The starting design is a 63-residue minibinder that lays a strand along the edge of its target's sheet and rests two helices against the neighbouring loops. The target is UPF0102 protein A2359_01320, from Candidatus Moranbacteria.

Target sequence: MKTGSKEIGTTGETIAANYLLKNGYEILETNFQNDLGYRVGEIDIIAREKETGEIAFIEVKTRKKGSWGSENPELAITRAKYKKLTRIIGRYLRQNNLEDAPHRLDAIAIEMDVDLRKAKLRHLKYIYY

Starting binder: NMRFTLIRQKKRTDKQERELKRLVKAYKEAEDKGDDKEADRLHKKIMKFVLKHPVPAEYEVEL

The two are predicted to dock like this:
């Protein structure tokens, strides 16, 4: 459904994708999921860092107003979430014959102030992997 | 036309990166052995390590 595009046009994932494109990344996939199981998570963004060729699997966490100027959204990934991400990452790499490609897991945290049309973005490289 | 202004950038030192990789390797070994108690302990240690060290890059975004 195309209705509500204005509401999703400023999502945290959209901001993260724009950041990556402007900072030397190529977007390979968004919202990648394993379509084989019911308890499958998804990878928010999969991108290649052009300078190194390294593949970044990126978790995007978004918060809205009330968080501006305070501590970032919770950046910790639970062990359960990490295990789901590891399975999905492995499948993506196998599907694309990239098992030997250098890769990493990153987090991007975004605190949005929609009323002021501003956000704060933090990019944590190499949280795992 | 979003604008991204770099506010802060810092990298982990080489020593910190080696320690993180060591912890992650130990975590994977614990998982491979099915040692859930050790894997959970190492996961928590890894998260504490990651959150203790500076975020590599921070930007102000104009939407």
């Amino acid at each position: 459904m195309k209705t509500g595009s204005k509401e999703i046009g400023t999502t945290g994932e959209t901001i993260a994708a724009n950041y990556l494109l402007k900072n030397g990344y190529e977007i390979l996939e968004t919202n990648f999921q394993n379509d084989l199981g019911y308890r499958v998570g998804e990878i928010d963004i999969i991108a290649r860092e052009k300078e190194t060729g390294e593949i970044a699997f990126i978790e995007v966490k978004t918060r809205k107003k009330g968080s501006w100027g305070s501590e970032n959204p919770e950046l910790a990934i639970t062990r359960a979430k990490y295990k789901k991400l590891t399975r999905i990452i492995g499948r993506y790499l196998r599907q694309n014959n990239l098992e030997d490609a250098p890769h990493r897991l990153d987090a991007i945290a975004i605190e949005m102030d929609v009323d002021l049309r501003k956000a704060k973005l933090r990019h944590l490289k190499y949280i795992y992997y | 036309n979003m604008r991204f202004t770099l506010i802060r950038q810092k990298k982990r030192t080489d020593k910190q990166e080696r320690e993180l990789k060591r912890l992650v390797k130990a975590y994977k070994e614990a998982e491979d052995k099915g040692d859930d108690k050790e894997a959970d302990r190492l996961h928590k240690k890894i998260m504490k390590f990651v959150l203790k060290h500076p975020v590599p890059a921070e930007y102000e975004v104009e939407l």

The binder's second strand pairs with target Ala119, Leu121 and His123, while binder Phe4 covers a helical patch around target Tyr19. The binder's helices meet target Arg79 and Tyr128. Every structure and outcome here is a model's prediction, untested by experiment. Each variant is built on the best design so far, and its swaps carry forward only if it comes out ahead of that design.

E17L/V61W comes out far behind in the prediction. Leu17, in the binder's first helix, gains contact with target Tyr126. On the pairing strand, Trp61 reaches more target surface than valine did, but its backbone hydrogen bond shifts from target Ala119 to Arg117, and binder Leu63 loses much of its hold. The bulky ring may distort the pairing, though neither swap is tested alone.

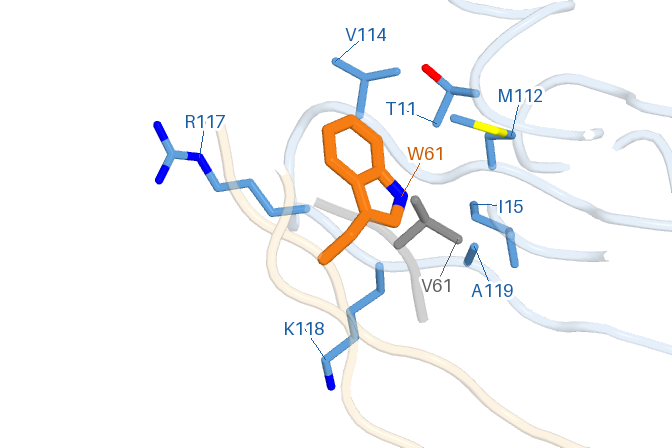
V61W near target Ile15, Met112, Arg117 and Ala119, with the old binder overlaid on the new pose, the old side chain gray, the new one orange and target residues blue. Dashes in these pictures mark polar contacts in a single prediction; the description keeps to bonds found in a majority of the models.

L20D/D40P also lands far behind. Binder position 20 loses its light touch on target Tyr126. Pro40 leans on target Arg79, but binder Tyr27 and Asp36 lose their hydrogen bond and salt bridge to that arginine. Proline lacks the backbone NH that a helix relies on, so it may unsettle the binder's second helix.

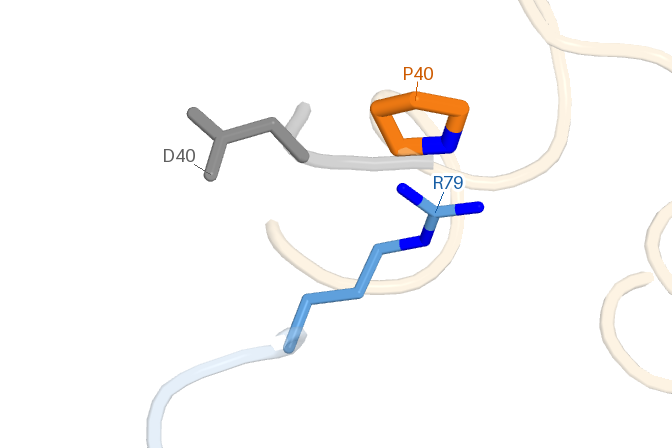
D40P beside target Arg79.

The prediction puts F4N/A39L far behind. Binder Phe4 lay across target Ile15, Asn18, Tyr19 and Lys22, an area that the small, polar asparagine only grazes. Binder Leu39 presses against target Arg79, which loses its bonds to binder Tyr27 and Glu31. Either uncovering the helix or crowding the arginine could be responsible.

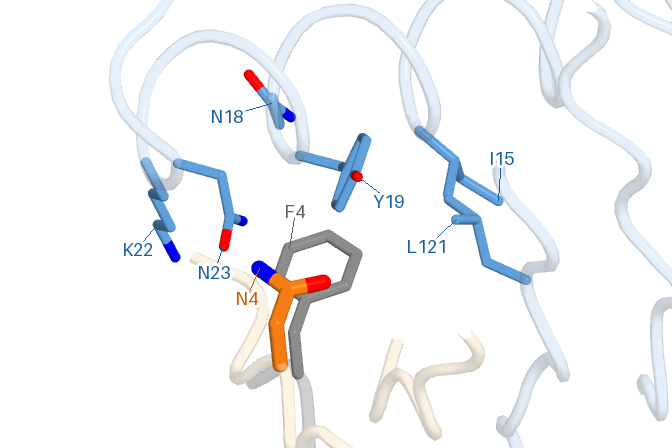
F4N facing target Ile15, Asn18, Tyr19 and Lys22.

M2A comes out about level. Trimming this binder loop residue removes its packing against target Ile15 and Asn18 but keeps the backbone hydrogen bond to target Lys22. The methionine side chain appears dispensable.

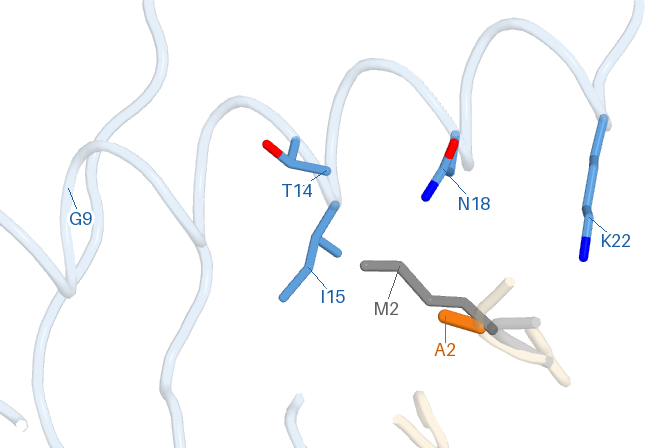
M2A near target Ile15, Asn18 and Lys22.

With I46L/E60I, the prediction hardly moves. In the binder's second helix, leucine meets target Tyr128 as isoleucine did. Binder position 60 only skims the target with either side chain, which may explain why its charge can go.

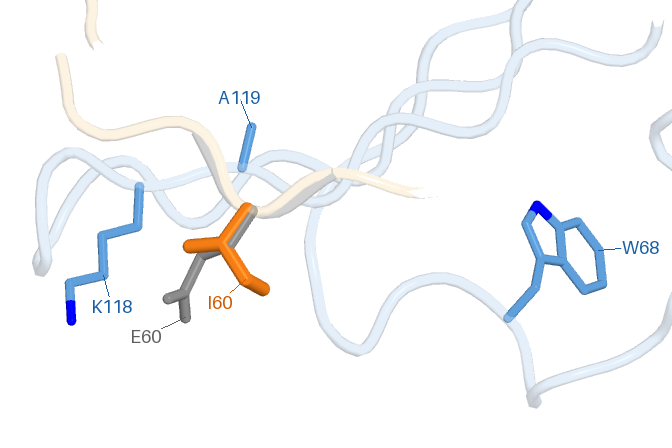
E60I alongside target Trp68, Lys118 and Ala119.

E62Q finishes roughly even. Near the end of the binder's pairing strand, glutamate only brushed target Arg117. Glutamine, which can donate a hydrogen bond, engages that residue's backbone and rests against target Lys118, yet gains no evident advantage.

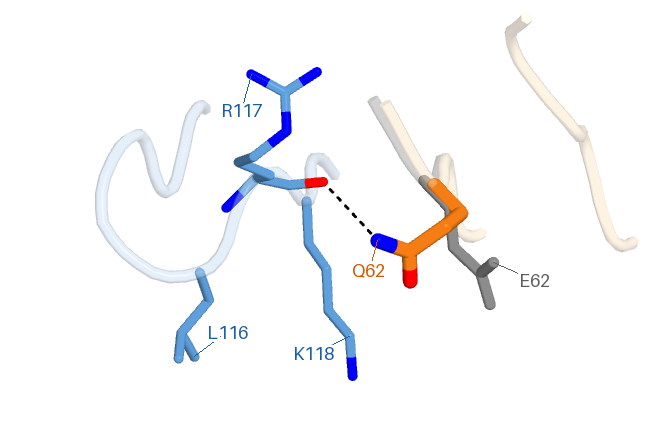
E62Q next to target Leu116, Arg117 and Lys118.

D36E/H43R falls behind in the prediction. Both sit in the binder's second helix, where Glu36 loses the salt bridge that aspartate made to target Arg79. Binder His43 had hydrogen bonds to target Tyr128 and the backbone of Ile77 and Arg79. Arginine gives these up, touching target Tyr82 and placing its positive charge near Arg79. Repulsion may be why binder Tyr27 and Glu31 also lose their bonds there.

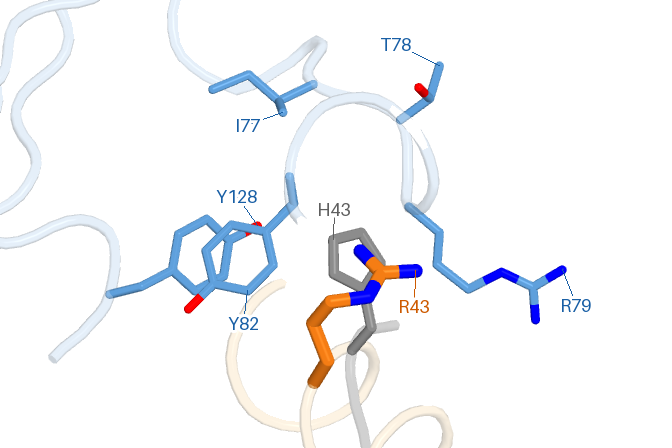
H43R among target Ile77, Thr78, Arg79, Tyr82 and Tyr128.

L20F comes out neither ahead nor behind. The binder's leucine glanced off target Tyr126, and the larger ring extends that faint contact through Tyr129 without settling against any of it.

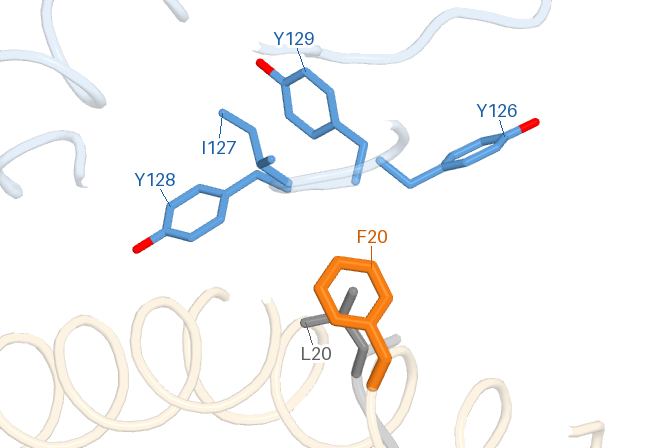
L20F near the target stretch from Tyr126 to Tyr129.

V24R/H43F comes out ahead in the prediction, and both swaps carry forward. In the binder's first helix, Val24 touched target Tyr128, whereas the longer arginine hydrogen bonds to the backbone of target Tyr126 and lies against Tyr129. Binder Phe43 trades histidine's hydrogen bonds for packing against target Ile77, Thr78, Arg79 and Tyr82. An uncharged ring plausibly suits this spot better than arginine, but the gain cannot be assigned to either swap alone.

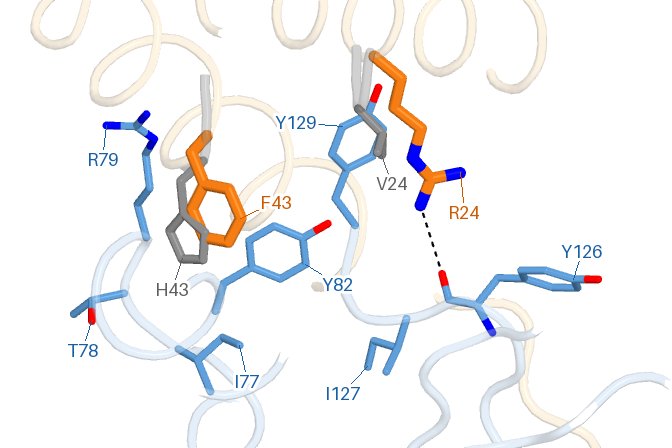
H43F and V24R with target Ile77, Thr78, Arg79, Tyr82, Tyr126 and Tyr129.

F49Y drops behind the new best design so far. Neither ring makes lasting target contact from this spot in the binder's second helix. Binder Met47 loses touch with target Ala76, but the contacts offer no clear explanation.

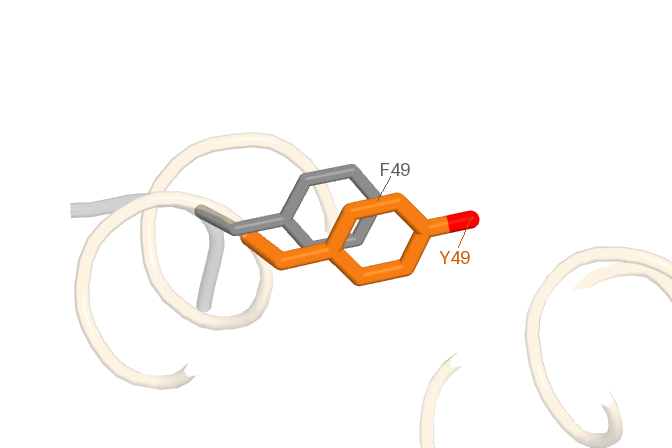
F49Y, with no target residue close enough to draw.

Y59L also comes out behind. On the binder's pairing strand, leucine keeps the backbone hydrogen bond to target Leu121 and still touches Tyr19. It loses tyrosine's hydrogen bond to target Asn23 and its packing against Leu121, suggesting that the ring's reach, its hydroxyl or both matter.

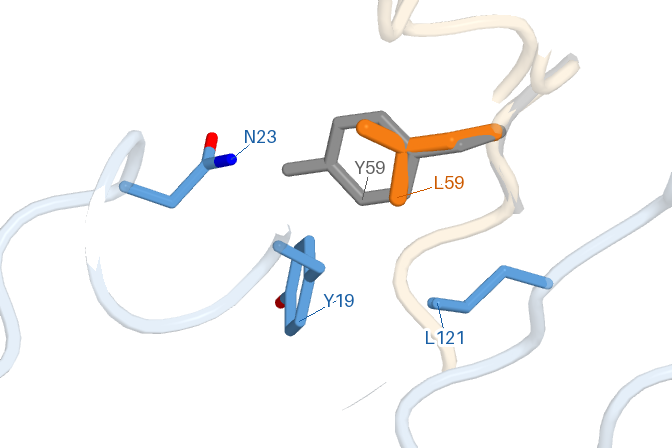
Y59L beside target Tyr19, Asn23 and Leu121.

P56L moves ahead in the prediction and joins the best design so far. Leucine touches target Arg122 and Leu124 just as proline did, but its neighbours change. Binder Val55 gains packing and a backbone hydrogen bond with target Lys125, and binder Pro54 meets target Leu124. Removing proline's rigid ring probably lets the strand pair further, outweighing a lost salt bridge between binder Glu58 and target Arg122.

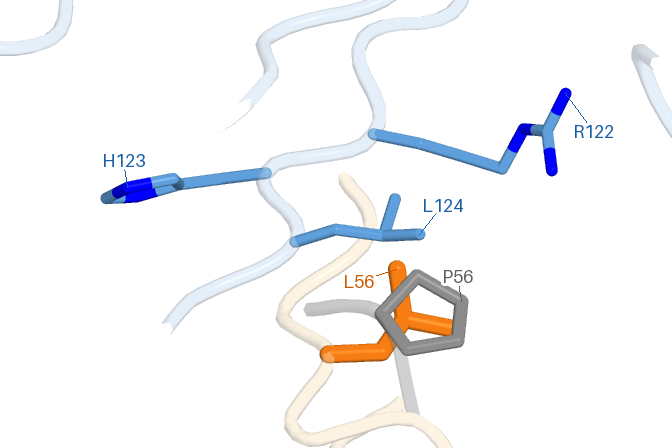
P56L against target Arg122, His123 and Leu124.

L63H leaves the prediction about where it was. The binder's terminal leucine lay against target Ile15, Arg117 and Lys118 and paired with the Arg117 backbone. Histidine offers only hydrogen bonding to Arg117, so this end seems forgiving.

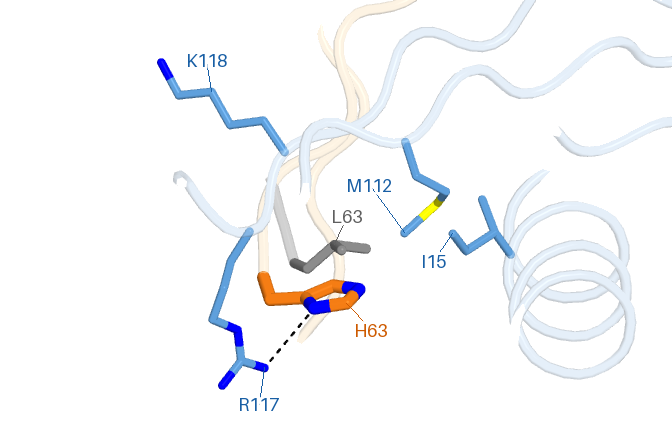
L63H near target Ile15, Met112, Arg117 and Lys118.

M47Q ends in a near tie. In the binder's second helix, methionine's contact with target Tyr128 gives way to glutamine's with target Ala76 and Ile77, including a hydrogen bond to the Ile77 backbone. The gains and losses may cancel.

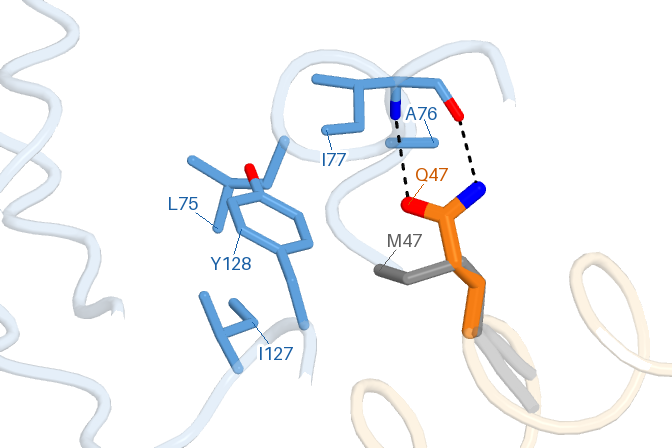
M47Q with target Ala76, Ile77 and Tyr128.

L51V likewise comes out about level. The shorter side chain in the binder's second helix scarcely reaches target Ala76, where leucine rested, so that contact apparently contributes little.

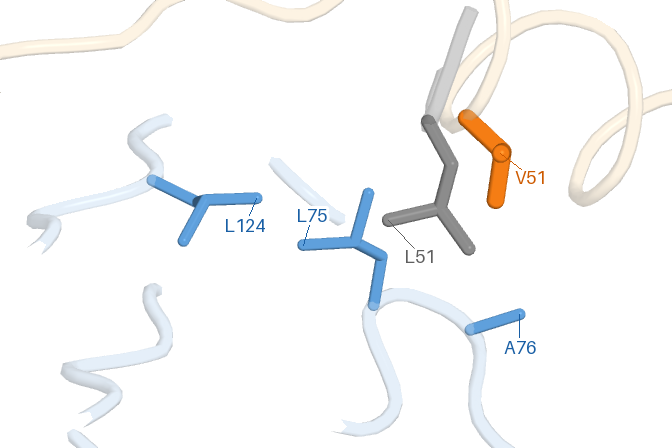
L51V near target Leu75, Ala76 and Leu124.

For E58Y/V61I, the prediction is essentially unchanged. On the binder's pairing strand, Tyr58 lies against target Lys120 and Arg122 as glutamate did. Binder Ile61 keeps the backbone bond to target Ala119 and adds contact with Leu121, while binder Phe4 slips off target Ile15. Isoleucine, branched like valine, seems to fit without the shift seen with tryptophan.

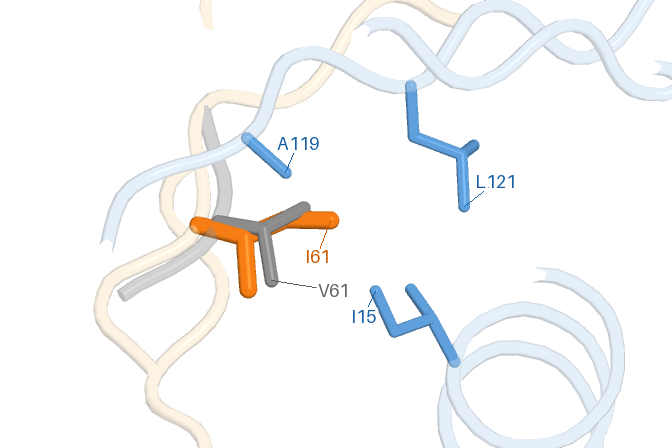
V61I beside target Ile15, Ala119 and Leu121.

The best design overall carries V24R/H43F/P56L. It comes out far ahead of the start in the prediction, with a confidently modelled interface.

Final binder: NMRFTLIRQKKRTDKQERELKRLRKAYKEAEDKGDDKEADRLFKKIMKFVLKHPVLAEYEVEL

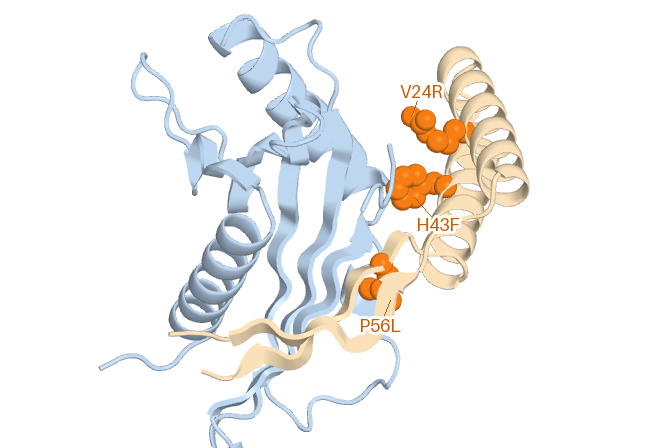
The whole final complex, with the target pale blue, the binder pale orange and the V24R, H43F and P56L side chains as orange spheres.

Against this target, the predictions favor a long paired strand, with binder Val55, Ala57, Tyr59 and Val61 bonded to the backbone of target Lys125, His123, Leu121 and Ala119. On the binder, they prefer leucine to proline at 56, tyrosine to leucine at 59, and a compact branched side chain at 61. Binder Phe4 looks worth keeping as an aromatic cover for the target helix.

Around target Arg79, they favor the polar and acidic partners that binder Tyr27, Glu31 and Asp36 supply. They also favor an uncharged ring at binder position 43 together with an arginine at 24 reaching the target's tail. Binder positions 2, 47, 51, 62 and 63 tolerate the swaps tried, while 49 fares better as phenylalanine than tyrosine. The likely things to avoid in the binder, each inferred from paired swaps, are positive charge at 43, proline within the second helix, a small polar residue at 4 and a bulky ring at 61.